# Side-chain changes in a minibinder against Craniofacial development protein 2-like

The target was Craniofacial development protein 2-like from the rice weevil, *Sitophilus oryzae*. Its binding site centred on two β-strands, with neighbouring loops and a helix, and was occupied by a 69-residue minibinder. All structures and binding effects described here were computed, and none was measured experimentally.

Target sequence: METEDQKLNIVSVYSPEDNKPKQERESFYDQLQNTIQSLPSDQQILILGDFNARIGNQIIPGIKQRFNENVLNDNGELMIDLCRFNELRINNTFYDHKEQHKFTFSNTRGHRSTIDYIVTNRYIHPLQILDIRTLNSADVGSDHSLLLAKIKLKFKPHKKLGQATQEVKINIESLWDLSIK

Starting binder sequence: QPKPPTTYEIILDGDDDTEIVIIRDGNNRIFILISSSDDDHLLIVLLPPPDPDDDVGSITVIQIFFKNN

In the starting model, binder strand 2 paired with the target backbone from L147 to I151, while binder strand 5 ran along target residues Q6 to Y14. Each round mutated the reference, meaning the best design up to that point, and was compared with it. Residues below belong to the binder unless assigned to the target.

## The paired strands and their surroundings

In round 1, V21A and Q63F were predicted to weaken binding severely. V21 in strand 2 had rested against target L148 and K150, and Q63 in strand 5 had hydrogen-bonded to target N9. Alanine offers less surface and phenylalanine cannot make that bond, but the variant could not be placed reliably on the target, leaving the cause uncertain.

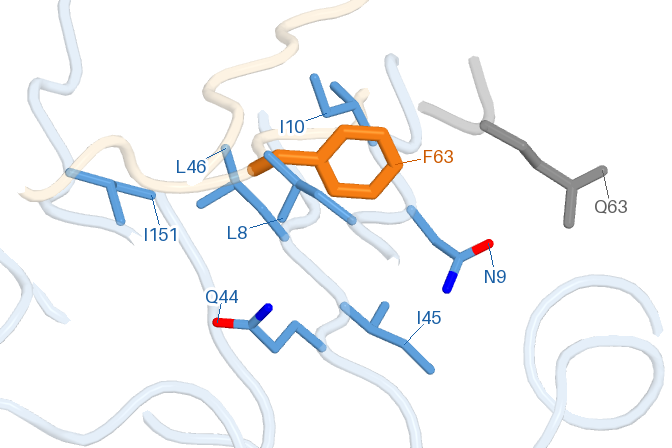
Q63F laid onto the earlier pose, with the old side chain gray, the new one orange, and target residues including L8, N9 and I10 blue. In every panel, a dashed line is a polar contact in that particular model; only those that persist from model to model count as bonds in the text.

Round 2 introduced I20V and I64L, and predicted binding was improved. Both strand positions kept their backbone hydrogen bonds, to target I151 and L8 respectively. V20 now touched target L8 as well as L153, while L64 gained side-chain contact with target L8 and I10. Together they probably fitted this hydrophobic patch more closely, and the variant became the reference.

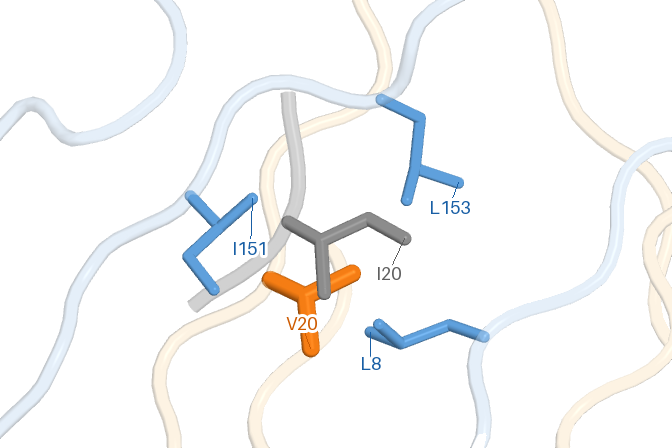
I20V beside target L8, I151 and L153.

G14Y and N27V, in round 3, made a far poorer predicted binder. In strand 1, G14 had grazed target F155, whereas Y14 lay against target P157. Loop residue N27 had brushed target D139 and S142, but valine found no lasting partner. The binder adopted a different pose, possibly because glycine and asparagine allow backbone shapes that their replacements disfavor.

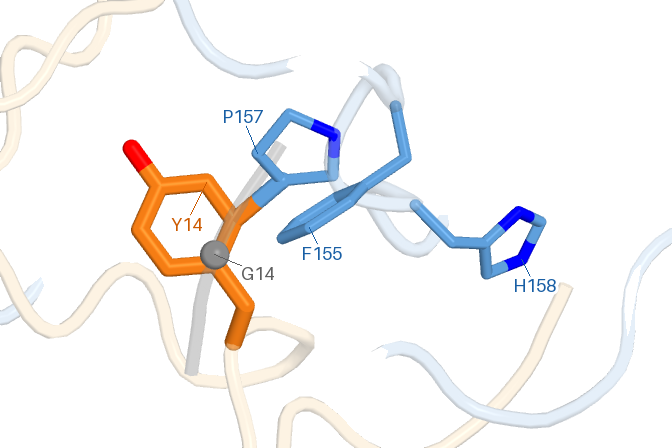
G14Y near target F155, P157 and H158.

Round 4 combined I22F with K67D and was predicted to diminish binding greatly. In strand 2, F22 retained contact with target I10 and L46 but exchanged target L48 for I151. Position 67 in strand 5 remained peripheral. The pose shifted and V20 lost target L8, suggesting that the ring was too bulky, although the charge reversal could also have contributed.

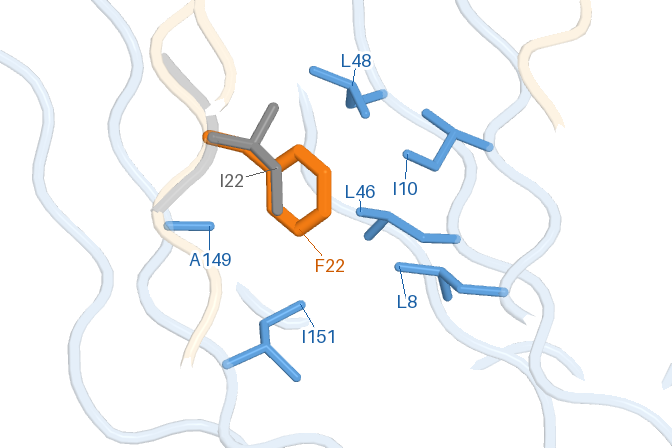
I22F among target I10, L46, L48 and I151.

## Outlying positions and strand side chains

The round 5 pair, Y8F and L47D, was predicted to be neutral and was not retained. Neither position 8 in strand 1 nor loop position 47 contacted the target consistently, before or after, which probably explained why even a new charge was tolerated.

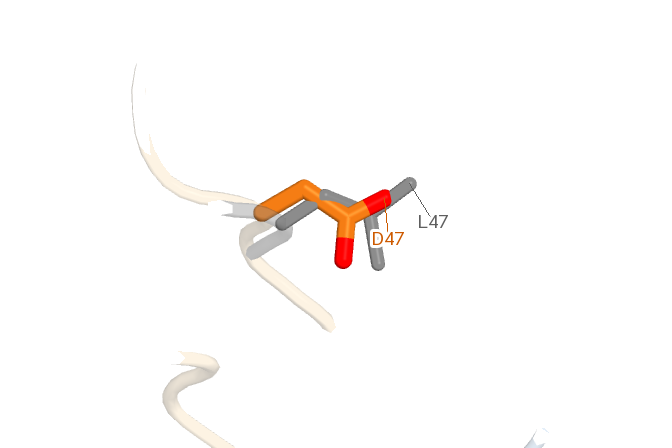
L47D, with the old binder laid onto the new pose and no target residue close enough to draw.

With D40L and I62V in round 6, predicted binding was essentially unchanged, and the reference stayed. Position 40 in strand 4 remained out of contact. In strand 5, the shorter V62 gave up side-chain contact with target I10 but kept the backbone hydrogen bond, so that packing appeared dispensable.

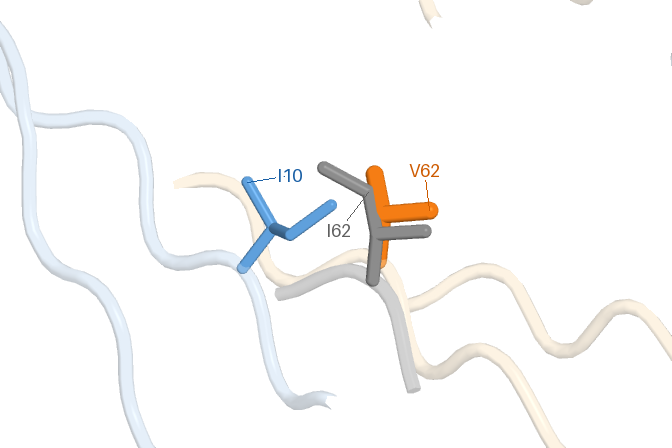
I62V next to target I10.

Round 7 tested I10V and V21E, which were also predicted to be neutral and were set aside. V10 in strand 1 only skimmed target I170. E21 lay against target L148 and K150 as valine had, perhaps because glutamate's methylene groups supplied comparable nonpolar surface. It formed no salt bridge with the lysine.

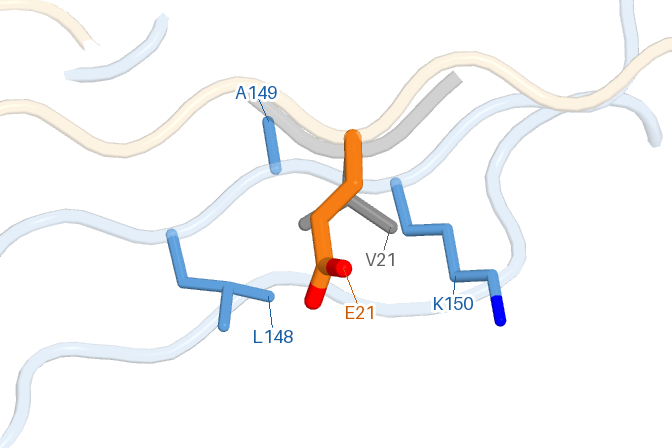
V21E alongside target L148, A149 and K150.

In round 8, D25F and N68R sharply reduced predicted binding. F25 in strand 2 met target L146 just as aspartate had. In strand 5, N68 had touched target F155 and hydrogen-bonded to target H158, whereas arginine merely brushed target T3 and E4. These losses may have mattered, as may a shift in pose that separated V20 from target L8.

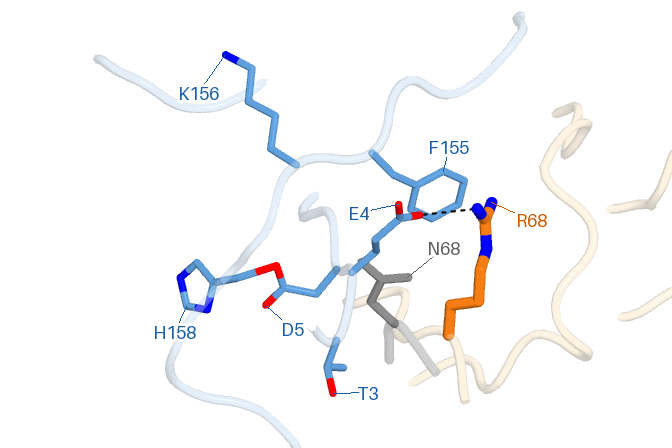
N68R with target T3, E4, F155 and H158.

## The surface around target Y14 and D116

S58F and I62V, in round 9, were predicted to strengthen binding. F58 in strand 5 preserved the backbone hydrogen bond to target Y14 and added side-chain packing against it, and N28 also came into contact with that tyrosine. V62 again kept only its backbone bond to target I10. The aromatic contact was a plausible explanation, given that I62V had belonged to a neutral pair in round 6, but S58F was not tested alone. Both mutations entered the reference.

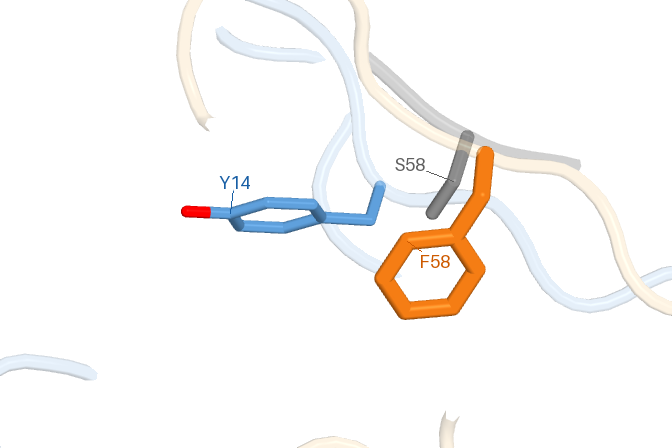
S58F next to target Y14.

Round 10 paired D16N with R24M and was predicted to be strongly deleterious. Loop position 16 stayed at the margin of the interface. R24 in strand 2 had lain along target L48 and G49 and formed a salt bridge with target D116. Methionine added hydrophobic contact with target I118 and L147 but could not replace the charge pair. The pose shifted and E19 also lost its salt bridge to target K150, so the electrostatic losses may have outweighed the added packing.

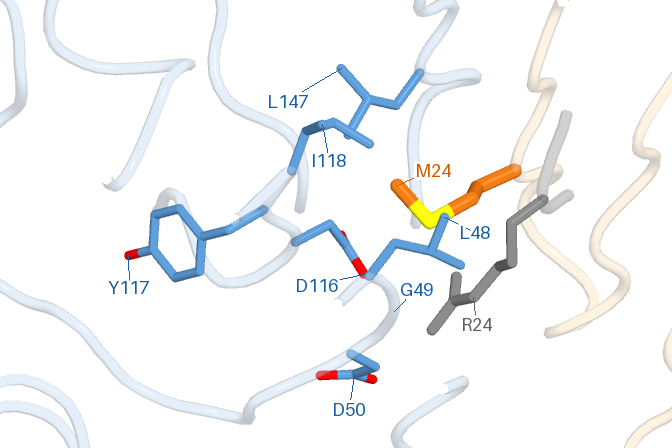
R24M among target L48, G49, D116, I118 and L147.

Predicted binding was likewise greatly reduced by R24L and F66V in round 11. L24 touched target L48, G49 and L147 without bridging to target D116. In strand 5, V66 kept phenylalanine's partners, target Q6, L153 and F155. The result was again consistent with a need for arginine's charged tip, though neither replacement at position 24 was made in isolation.

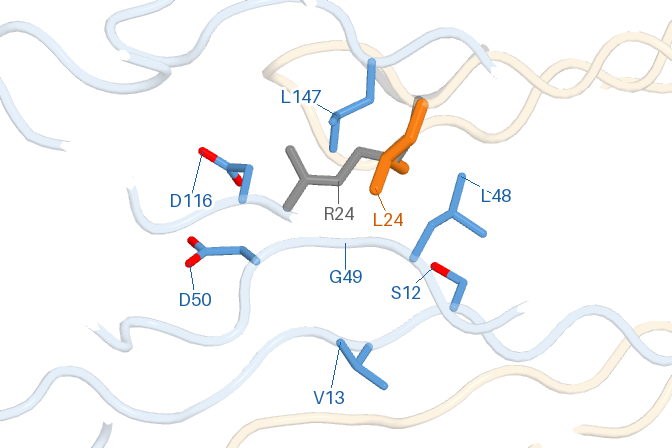
R24L with target L48, G49, D116 and L147.

## The strand around target L8 and N9

Round 12, with T18V and L64V, yielded a much poorer predicted binder. Loop residue V18 kept its hold on target L153 and also reached target F155 and P157. V64 retained its backbone bond but lost leucine's packing against target L8 and I10. The pose shifted, and V20 lost target L8 too. Valine may have been too short at position 64, although T18V could not be excluded as a cause.

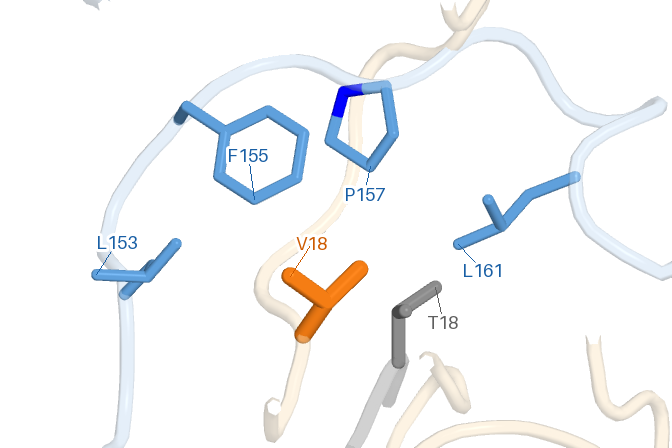
T18V near target L153, F155, P157 and L161.

In round 13, E9D and L64Y were predicted to weaken binding substantially. Position 9 in strand 1 had no persistent target partner in either form. Y64 lost the side-chain contacts with target L8 and I10, and in the shifted pose T18 lost its backbone bond to target L153. Together with round 12, this suggested that position 64 favored leucine's shape over both smaller and larger side chains.

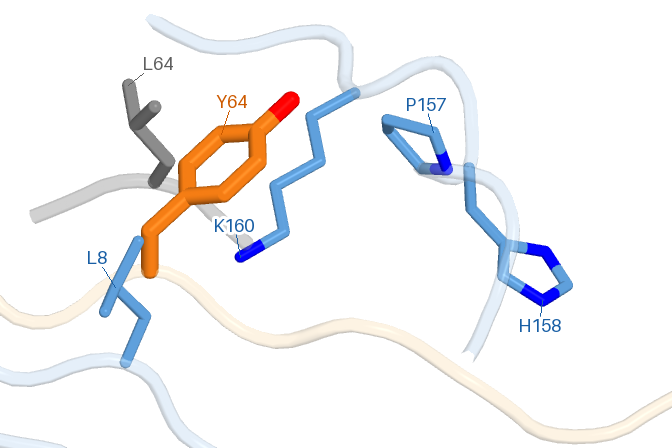
L64Y near target L8, P157, H158 and K160, with the old binder laid onto the new pose.

Y8R and Q63L, in round 14, were predicted to be highly deleterious. Position 8 still made no stable contact, while L63 lost glutamine's hydrogen bond to target N9 and only grazed that strand. R24 also traded its salt bridge with target D116 for hydrogen bonds to target S12 and V13. As in round 1, a nonpolar residue at position 63 may have left target N9 without a suitable partner.

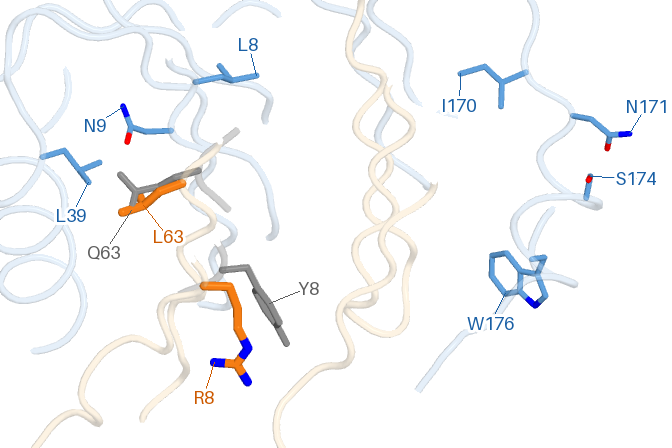
Q63L and Y8R with target residues including L8, N9, I170 and W176.

## The target helix and the strand ends

Round 15 introduced K3Y and N28Y, which were predicted to diminish binding sharply. Loop residue K3 had hydrogen-bonded through its backbone to target Q31. Y3 instead spread over target P16, S27, F28 and Q31 and bonded to the backbone of target E24. However, position 28 in strand 3 lost target Y14, and the pose shifted, costing T18 and E19 their packing. The local gain may therefore have come at the expense of the wider fit.

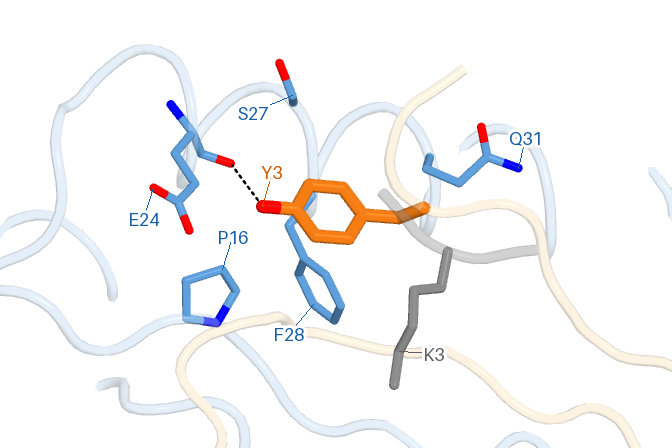
K3Y beside target P16, E24, S27, F28 and Q31, with the old binder laid onto the new pose.

With F58G and F65M in round 16, predicted binding was reduced. Glycine kept the backbone bond to target Y14 but had no side chain to set against it, and D54 lost its hydrogen bond to the same residue. Farther along strand 5, M65 retained target K7 but lost target D5. The outcome fitted a useful role for F58, although both rings were removed at once.

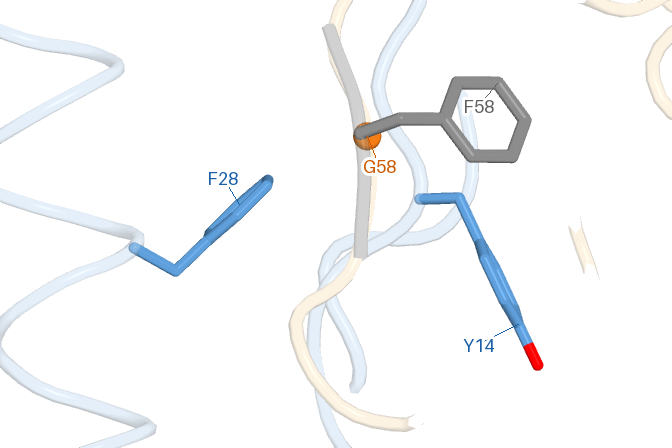
F58G near target Y14 and F28.

V20F and F66A gave a poorer predicted binder in round 17. F20 reached target F155 in addition to L8 and L153. A66 still touched target F155 but lost target L153 and the backbone bond to target Q6, while T18 and E19 also lost packing. A ring added on strand 2 apparently did not substitute for one removed from strand 5.

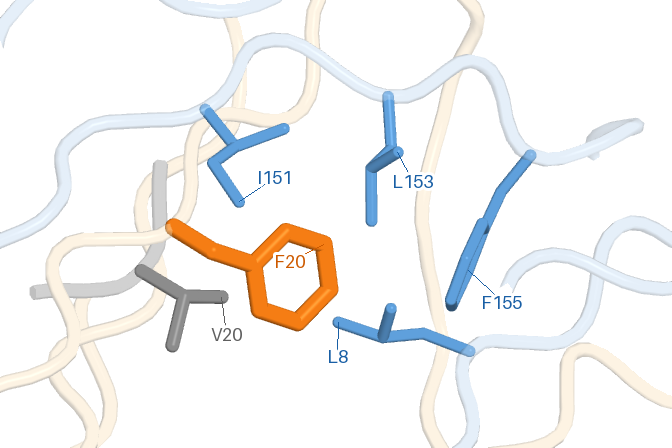
V20F among target L8, I151, L153 and F155.

In round 18, D16N and I59L left predicted binding about the same and were not adopted. N16 gained a backbone hydrogen bond to target K152. In strand 5, L59 kept isoleucine's contacts with target helix residues F28, Q31 and L32 and added target V13, suggesting that either aliphatic side chain suited this surface. The tolerance of D16N here also made R24M the likelier cause of the loss in round 10.

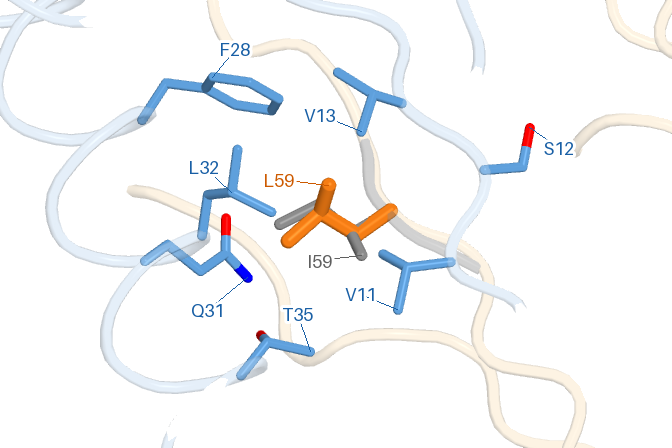
I59L beside target V13, F28, Q31 and L32.

## The interface as a whole

The best design came from round 9. It carried I20V, S58F, I62V and I64L, had a confidently modelled interface, and was a better predicted binder than the starting design.

Final binder sequence: QPKPPTTYEIILDGDDDTEVVIIRDGNNRIFILISSSDDDHLLIVLLPPPDPDDDVGFITVVQLFFKNN

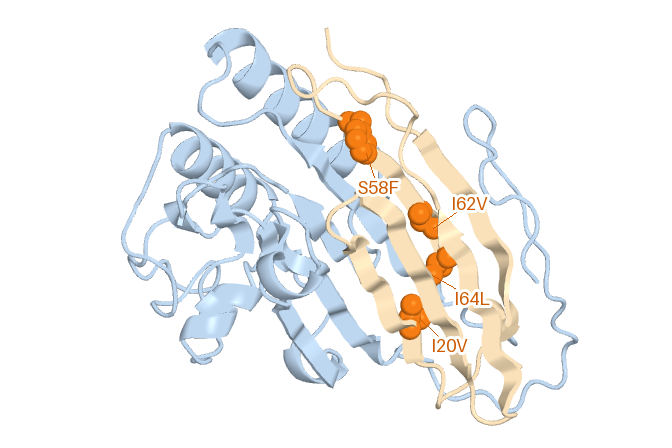
The final complex, with the target pale blue, the binder pale orange, and side chains that differ from the start as orange spheres.

The predictions favored a binder that paired strands 2 and 5 with the target backbone and supported them with closely fitting side chains. Because mutations came in pairs, the preferences at single positions remained inferences. The hydrophobic patch around target L8 and I10 suited the aliphatic residues V20, I22 and L64. Aromatic rings suited position 58, against target Y14, and probably position 66, against target L153 and F155. Polar partners were favored at R24 for target D116, Q63 for target N9 and E19 for target K150.

There was more latitude at position 21 (valine or glutamate), position 59 (isoleucine or leucine) and position 62 (isoleucine or valine). The predictions argued against nonpolar replacements at positions 24 and 63, rings at positions 20, 22 and 64, and a shorter side chain at position 64. They also disfavored gaining local contacts at the cost of moving the binder out of its established pose.